Binder substitutions against a peptidylprolyl isomerase from Bosea

The site on this Bosea peptidylprolyl isomerase poses a mixed chemical problem. Nonpolar side chains lie among arginines and acidic residues, many of them on loops, so a binder has to cover hydrophobic surface while leaving the neighboring polar groups with partners or access to water. The binder here is a 78-residue minibinder. All structures and effects on binding described below are computed predictions, not measurements.

Target sequence: MGDGLNLPRVRVETALGGFTVQVHVDKAPISAEAFLAYVRAGYLDGSSVFRILNDRNQPNDEHKVRTVQWGWYERKDNTLPIGRPPHEPTSVTGLRHLRGTMSMARRGTGTPGSEYFIILRDEPELDFGGRRNPDGQGFAAFAEVVEGFDTLERLHERGEDEQFVRDPVPVLSVKEL

Starting binder sequence: FDFDNFGSYSDLSPEDLIEFFEKYEDFLKGKSTNAKDSESGKKVSMEFDELLDELVKNPDSEIVYDRVVKFLDNVLYI

Folding the sequences together gives this model.
């Protein structure tokens, strides 16, 4: 079994600094390969950090999350080049939502595309069976931050009283290392 | 309607949105949590009731529809 030594790493450079994620092609192959296909095509270059969830901009008092959300918000000018990956729950992958986990952004379970979120604290209610969403399906974790947590905290500090930030932070490049 | 497999809440008809509100009322109002009596929880519960009432009364209103979709994104979308 792989122990992380051979897992792909992806460097994300933003206008506020960079971070590196390790991508779980071993445990979450559906989600990981969908993400890597976009990375390898250069598709995520020029995207943005566009939405930040913090304690003051979420309407429910429970199951609040601390997230930095990035990628392409609702690409309206095309179909997604590789479609929408099927939902890959944590009950199947064995991954969990821990500080630094990156997961597929979604509305319903069939809606993932080229949007991702990173959590800045442990969020067990995002796992399968969790209560952050009423369907109980959780979110598809597939990667984790291994470098650049300070960048993520700086990005999160740009959060506003609204969830969408007025001036999205450019994502300058997204490259597999 | 498959509430687990759609692209955007804006893909839902007014009738589907009413059904969604009714199915998930306790969750959307915060009643499944111990914190429902906070200022934020009371505001969300009042907004839920107002939006459902407006949607039922004015199902063809784009303004009401857009407010409902924004509410659902604010509560559910990550």

Each candidate is compared with the parent sequence, meaning the best design up to that point. Substitutions are always in the binder.

The first candidate is Lys23→Tyr, in the first helix, where the lysine has no steady contact with the target. It ranks lower. The tyrosine finds no partner either. Some contacts form elsewhere, but binder Asp4 and Ser38 lose hydrogen bonds to target Thr109 and Asp61, and binder Phe27 leaves target Arg132. Any effect is presumably indirect.

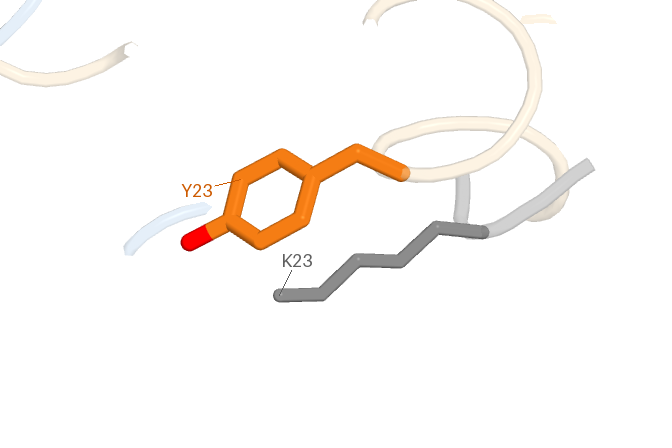
Lys23→Tyr, with no target residue near enough to draw; close-ups show the old side chain in gray, the new one in orange and target residues in blue. Here and below, any dashes link polar atoms that lie close in one sampled model; the text counts only contacts that most of the models share.

Ile78→Ser changes the C-terminal residue, which packs against target Leu53, Phe117, Arg132 and Phe139 and makes a backbone hydrogen bond with Arg106. The substitution is predicted to impair binding. No reliable pose emerges, probably because a small hydroxyl side chain cannot fill the largely nonpolar pocket that isoleucine occupies.

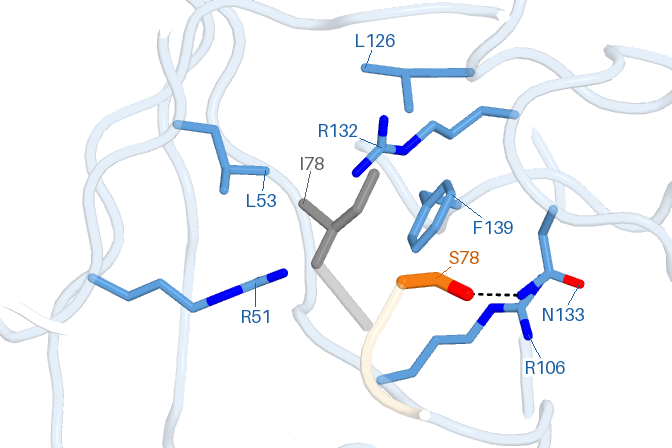
Ile78→Ser, with target residues including Leu53, Arg106, Arg132 and Phe139.

Ala35→Val alters a first-strand residue that rests against target Asp61. The modelled interface improves, and this becomes the parent sequence. Valine itself only grazes target Glu162. The new contacts come in the binder's N-terminal loop, where Phe6 and Gly7 engage target Arg107 and Ser8 hydrogen bonds to target Glu74, while some contacts with target Pro59, Asp61 and Thr109 disappear. Valine is well suited to strands, so it may help by changing how the binder sits.

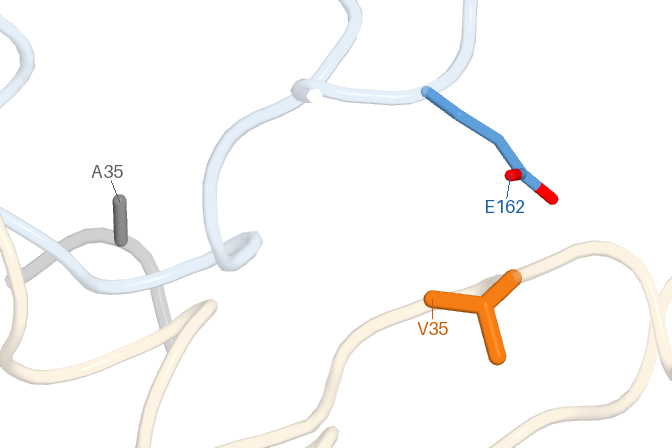
Ala35→Val near target Glu162, with the old binder superimposed on the new pose.

Lys23→Tyr is then made in the Val35 background, where the lysine still has no steady target partner. This candidate ranks far lower. Tyrosine again makes no lasting contact, but the pose shifts, and binder Lys36, Lys43 and Asn74 lose polar links to the target loop spanning Asp161 to Gln163. Local contacts do not explain the shift.

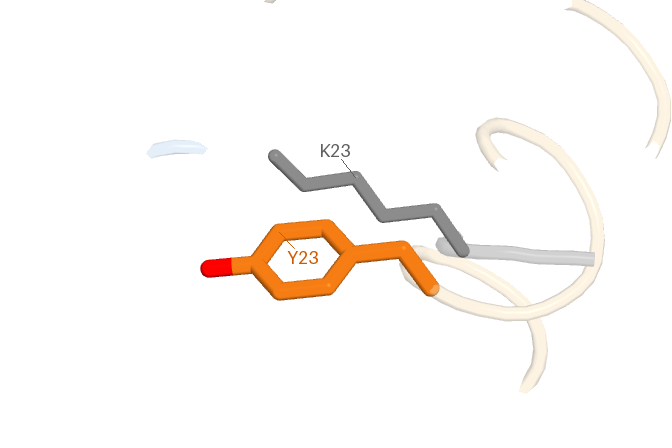
Lys23→Tyr in the Val35 background, with no target residue within drawing range.

Phe6→His replaces the loop ring that lies against target Arg107. The modelled interface deteriorates. Histidine only brushes target Gly108 and Thr111, and despite gains elsewhere, the links from binder Ser8, Lys36 and Lys43 to target acidic residues are lost. These wider rearrangements may matter more than the ring itself.

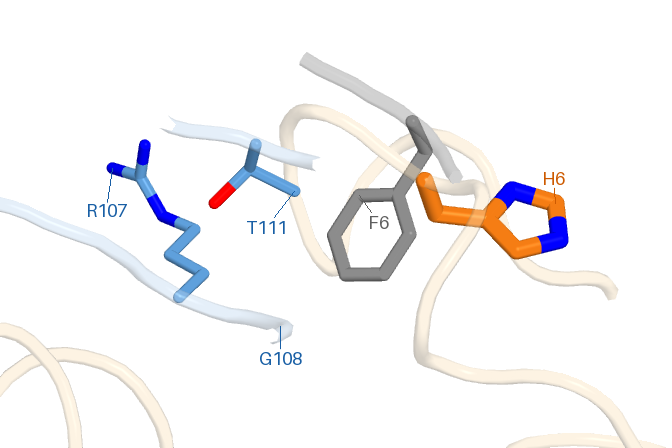
Phe6→His beside target Arg107, Gly108 and Thr111.

Tyr77→Thr acts on a heavily engaged residue. The tyrosine packs against target Arg51, Tyr73, Arg106, Arg107 and Phe164, hydrogen bonds to Gln69 and Glu115, and bonds to Arg51 through its backbone. Predicted binding is impaired. Threonine keeps the backbone bond and some packing on Arg51 and Arg107, but loses the rest. It has a hydroxyl too, yet is probably too short to deliver it to Gln69 and Glu115.

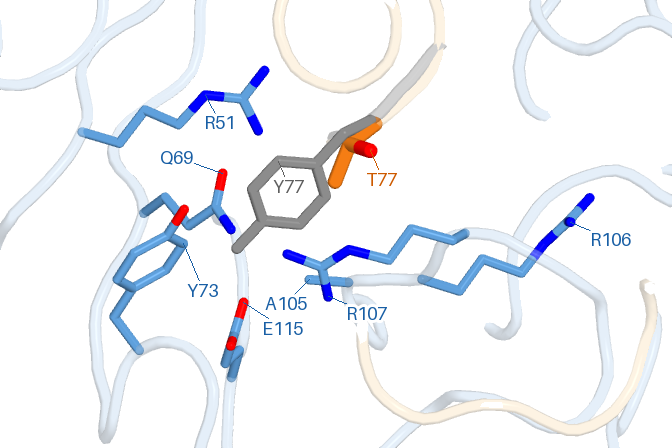
Tyr77→Thr among target Arg51, Gln69, Tyr73, Arg106, Arg107 and Glu115.

The next candidate combines Phe6→His, Ser8→Gly and Lys36→Tyr. In the parent sequence, Phe6 packs on target Arg107, Ser8 hydrogen bonds to target Glu74, and Lys36 meets target Glu162 through packing and a backbone bond. The ranking is essentially unchanged. Histidine now lies against Arg107 and Thr111, glycine gives up the Glu74 bond, and tyrosine preserves the Glu162 contacts, as is plausible when the bond uses the backbone. The cost of histidine seems to depend on context, though the individual effects cannot be separated.

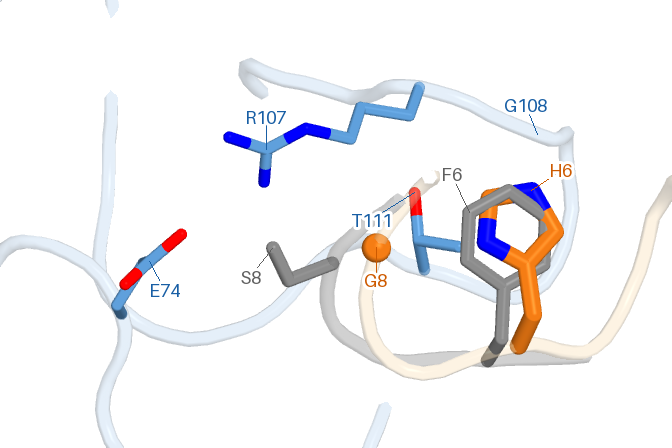
Phe6→His and Ser8→Gly, with target Glu74, Arg107, Gly108 and Thr111.

Asn74→Phe falls in the binder's third helix, where the asparagine packs on target Gln163 and bonds to it through the backbone. The candidate is predicted to impair binding severely. Phenylalanine still touches Gln163, but the hydrogen bond is gone. Binder Phe6 and Gly7 leave target Arg107, while new bonds form to target Asn60 and Thr109. A bulky ring at this polar spot likely pushes the binder into a poorer fit.

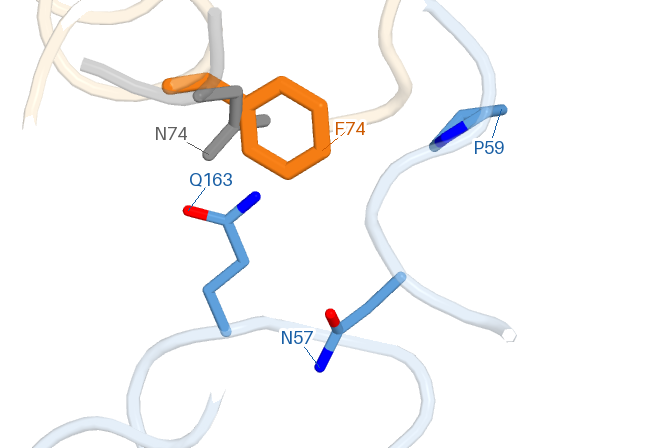
Asn74→Phe, with target Asn57, Pro59 and Gln163.

Phe6→Ser removes the ring that contacts target Arg107 altogether. Predicted binding stays about level. Serine barely reaches Arg107 and Thr111, and binder Lys43 and Val75 lose contacts with target Asp161 and Pro59. An aromatic side chain therefore appears dispensable at position 6.

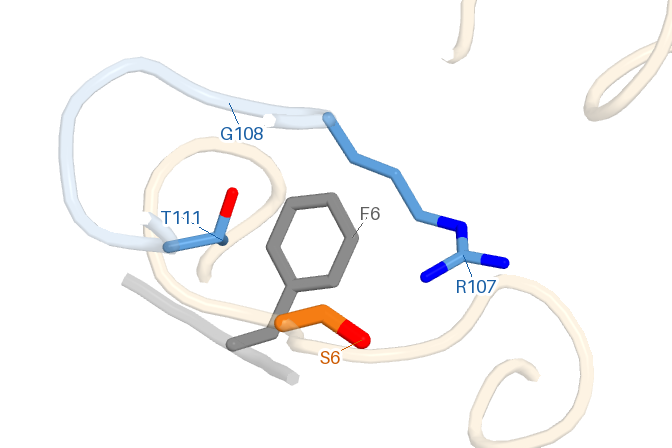
Phe6→Ser next to target Arg107, Gly108 and Thr111.

Phe27→Leu changes a first-helix residue that spans target Arg132, Asn133 and Pro134. The modelled interface deteriorates sharply. Of those, leucine reaches only Pro134, and other losses include the packing of binder Ile78 on target Leu53. Hydrophobicity alone seems insufficient here: the broad, flat ring probably covers this loop in a way that a branched side chain cannot.

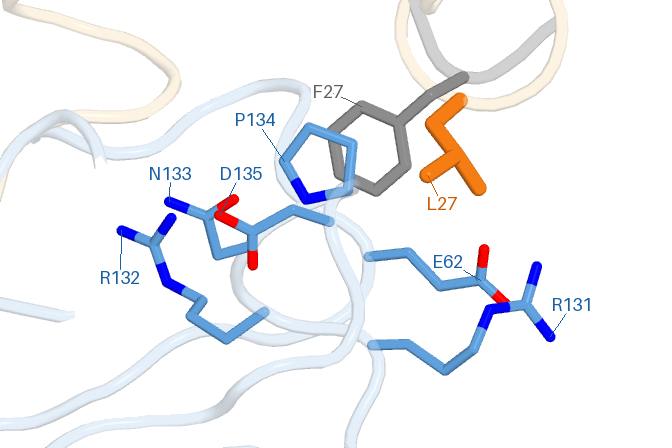
Phe27→Leu against the target loop from Arg131 to Asp135.

Asp73→Glu lengthens a third-helix side chain that forms a salt bridge with target Arg107 and lies near the like-charged target Glu74, while its backbone bonds to target Arg51. The candidate ranks about even with the parent sequence. Glutamate keeps all these relationships, although binder Leu76 loses a backbone bond to target Asn133. Either acid can apparently reach the arginine.

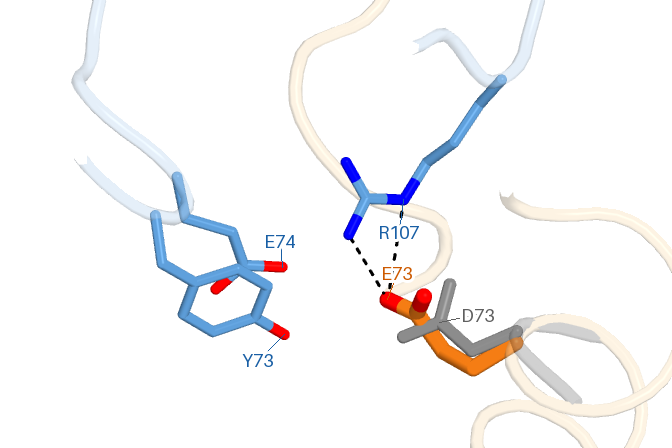
Asp73→Glu, with target Tyr73, Glu74 and Arg107.

Phe6→Pro, Phe20→Ile and Lys23→Tyr arrive together. Phe6 packs on target Arg107, whereas the two first-helix residues have no steady target contact. The combination is predicted to improve binding, and all three substitutions enter the parent sequence. Proline packs on target Gly108 and Thr111, binder Asp4 pairs its backbone with target Thr109 and no longer lies near target Asp135, and binder Asn5 meets target Gly110. Binder Gly7 and Lys36 lose backbone bonds, and Ile20 and Tyr23 have no steady partners. Proline may stiffen the loop in a useful shape, and Ile20 may help accommodate a tyrosine that ranks lower on its own, but neither idea is tested separately.

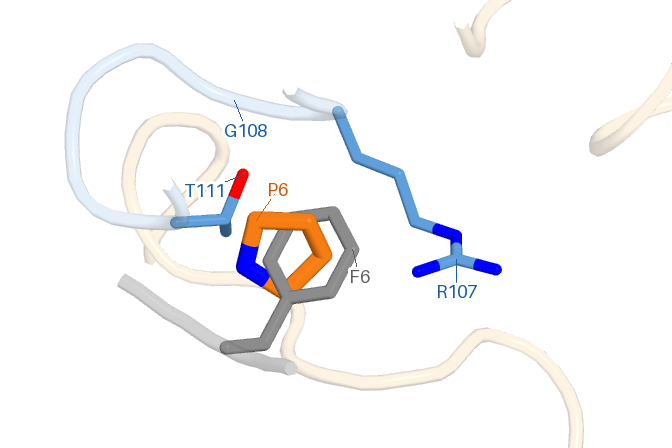
Phe6→Pro alongside target Arg107, Gly108 and Thr111.

Asn74→Ser, Val75→Tyr and Leu76→Tyr rewrite the end of the third helix. The original residues respectively bond to target Gln163, lightly touch target Arg132 and pack on target Pro134. This candidate ranks much lower. It has no dependable pose from which to read contacts. Two large rings may crowd the approach of binder Tyr77 and Ile78, though the serine could also contribute.

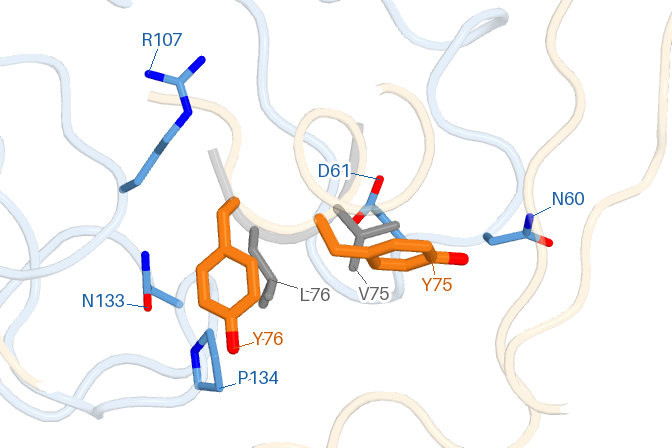
Val75→Tyr and Leu76→Tyr, with target Asn60, Asp61, Arg107, Asn133 and Pro134.

Tyr77→Gln exchanges the ring that packs among the target's arginines and aromatics, and bonds to its Gln69 and Glu115, for a flexible amide. A large impairment of binding is predicted. The complex cannot be placed with confidence. Glutamine can form hydrogen bonds, but like threonine it lacks the rigid ring that likely supplies packing and positions the polar tip.

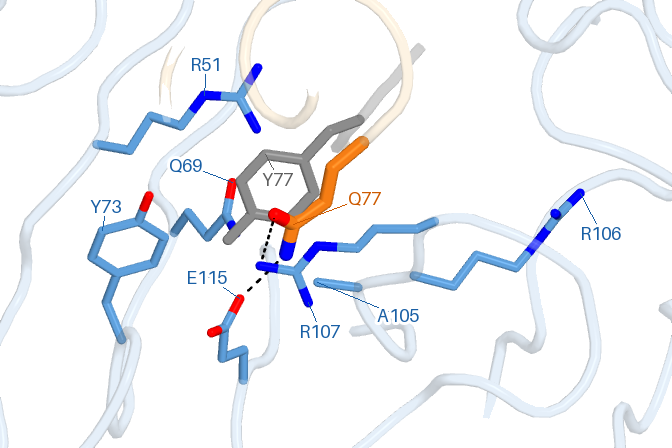
Tyr77→Gln, surrounded by target Arg51, Gln69, Tyr73, Arg106, Arg107 and Glu115.

Another candidate joins Ser8→Glu, Tyr24→Phe and Asp73→Glu. Ser8 hydrogen bonds to target Glu74, Tyr24 packs on target Pro134, and Asp73 pairs with target Arg107 and, through its backbone, Arg51. The modelled interface deteriorates markedly. Phe24 and Glu73 retain their predecessors' contacts, while Glu8 gains a salt bridge to Arg107 but trades the Glu74 hydrogen bond for a like-charge encounter. Since Asp73→Glu alone is neutral in an earlier parent sequence, crowding of negative charge around target Glu74 is a plausible cause. The missing hydroxyl at position 24 cannot be excluded.

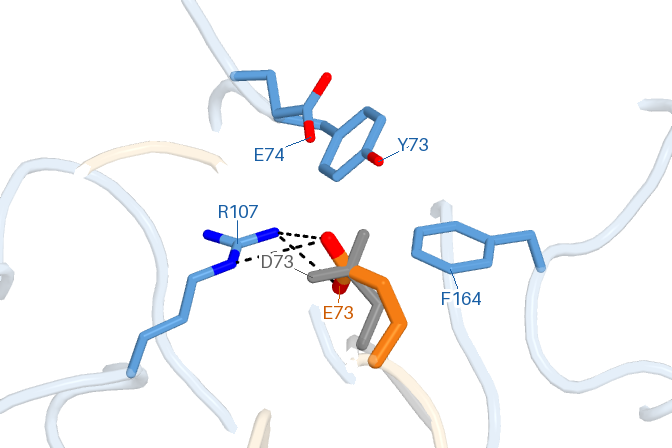
Asp73→Glu in the combined candidate, with target Tyr73, Glu74, Arg107 and Phe164.

Thr33→Ile changes a first-strand residue that has no steady target contact in the parent sequence. The candidate ranks higher and is carried forward. Isoleucine packs on target Pro59. Next to it, binder Ser32 pairs its backbone with target Asn60, and binder Lys31 gains a bond to the backbone of target Asp61 and a salt bridge with Glu62, although binder Pro6 leaves target Gly108. Isoleucine keeps threonine's strand-friendly branching and adds nonpolar surface, which probably draws the strand against this loop.

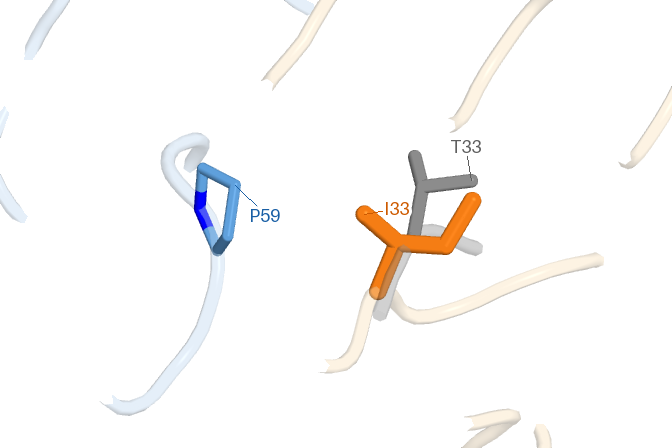
Thr33→Ile beside target Pro59.

Val75→Leu, Leu76→Glu and Tyr77→Glu alter consecutive residues near the C-terminus. Val75 packs on target Pro59 and bonds through its backbone to target Arg132, Leu76 rests on target Pro134, and Tyr77 holds its network around target Arg51, Gln69 and Glu115. Predicted binding is greatly impaired. No credible pose is found. Despite the nearby arginines, the glutamates remove packing surface, and one would probably face target Glu115. This agrees with the other Tyr77 replacements, but the blame cannot be assigned to a single substitution.

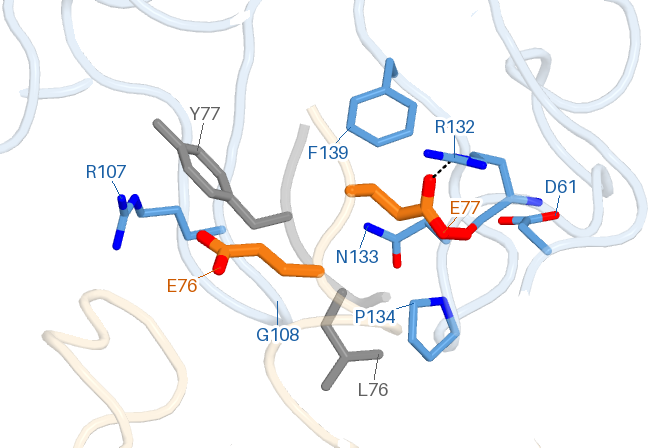
Leu76→Glu and Tyr77→Glu, with target residues including Arg107, Arg132, Pro134 and Phe139.

The best design overall carries Phe6→Pro, Phe20→Ile, Lys23→Tyr, Thr33→Ile and Ala35→Val. It ranks far higher than the start, and its interface is predicted with confidence.

Final binder sequence: FDFDNPGSYSDLSPEDLIEIFEYYEDFLKGKSINVKDSESGKKVSMEFDELLDELVKNPDSEIVYDRVVKFLDNVLYI

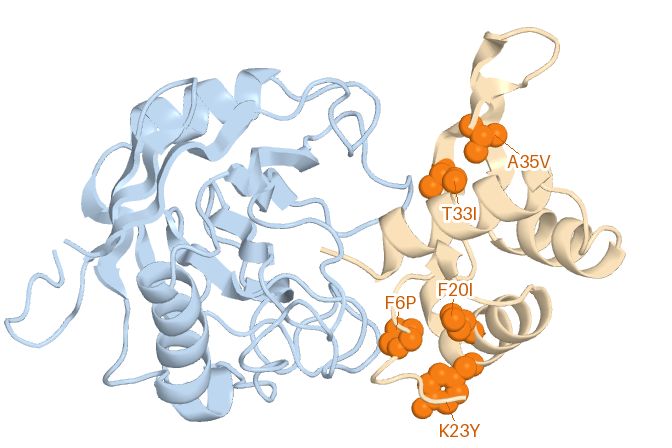
The final complex, with the target in pale blue, the binder in pale orange and side chains that differ from the start as orange spheres.

For this target, the predictions favor an interface built around the binder's C-terminus: a tyrosine at 77 whose hydroxyl can reach target Gln69 and Glu115, and a nonpolar isoleucine at 78 against target Leu53, Phe117 and Phe139. They also favor an aromatic ring at binder position 27 over target Arg132 to Pro134, a compact polar residue at 74 beside target Gln163, and branched nonpolar residues at 33, on target Pro59, and at 35. Either acid serves at binder position 73 opposite target Arg107. Position 6 is more permissive, and the gain with proline there is seen only together with Ile20 and Tyr23.

The predictions disfavor polar, nonaromatic replacements at binder positions 77 and 78, leucine at 27, a bulky ring at 74 and tyrosine alone at 23. With less certainty, since these changes come in groups, they argue for keeping Val75 and Leu76 and against adding negative charge near target Glu74.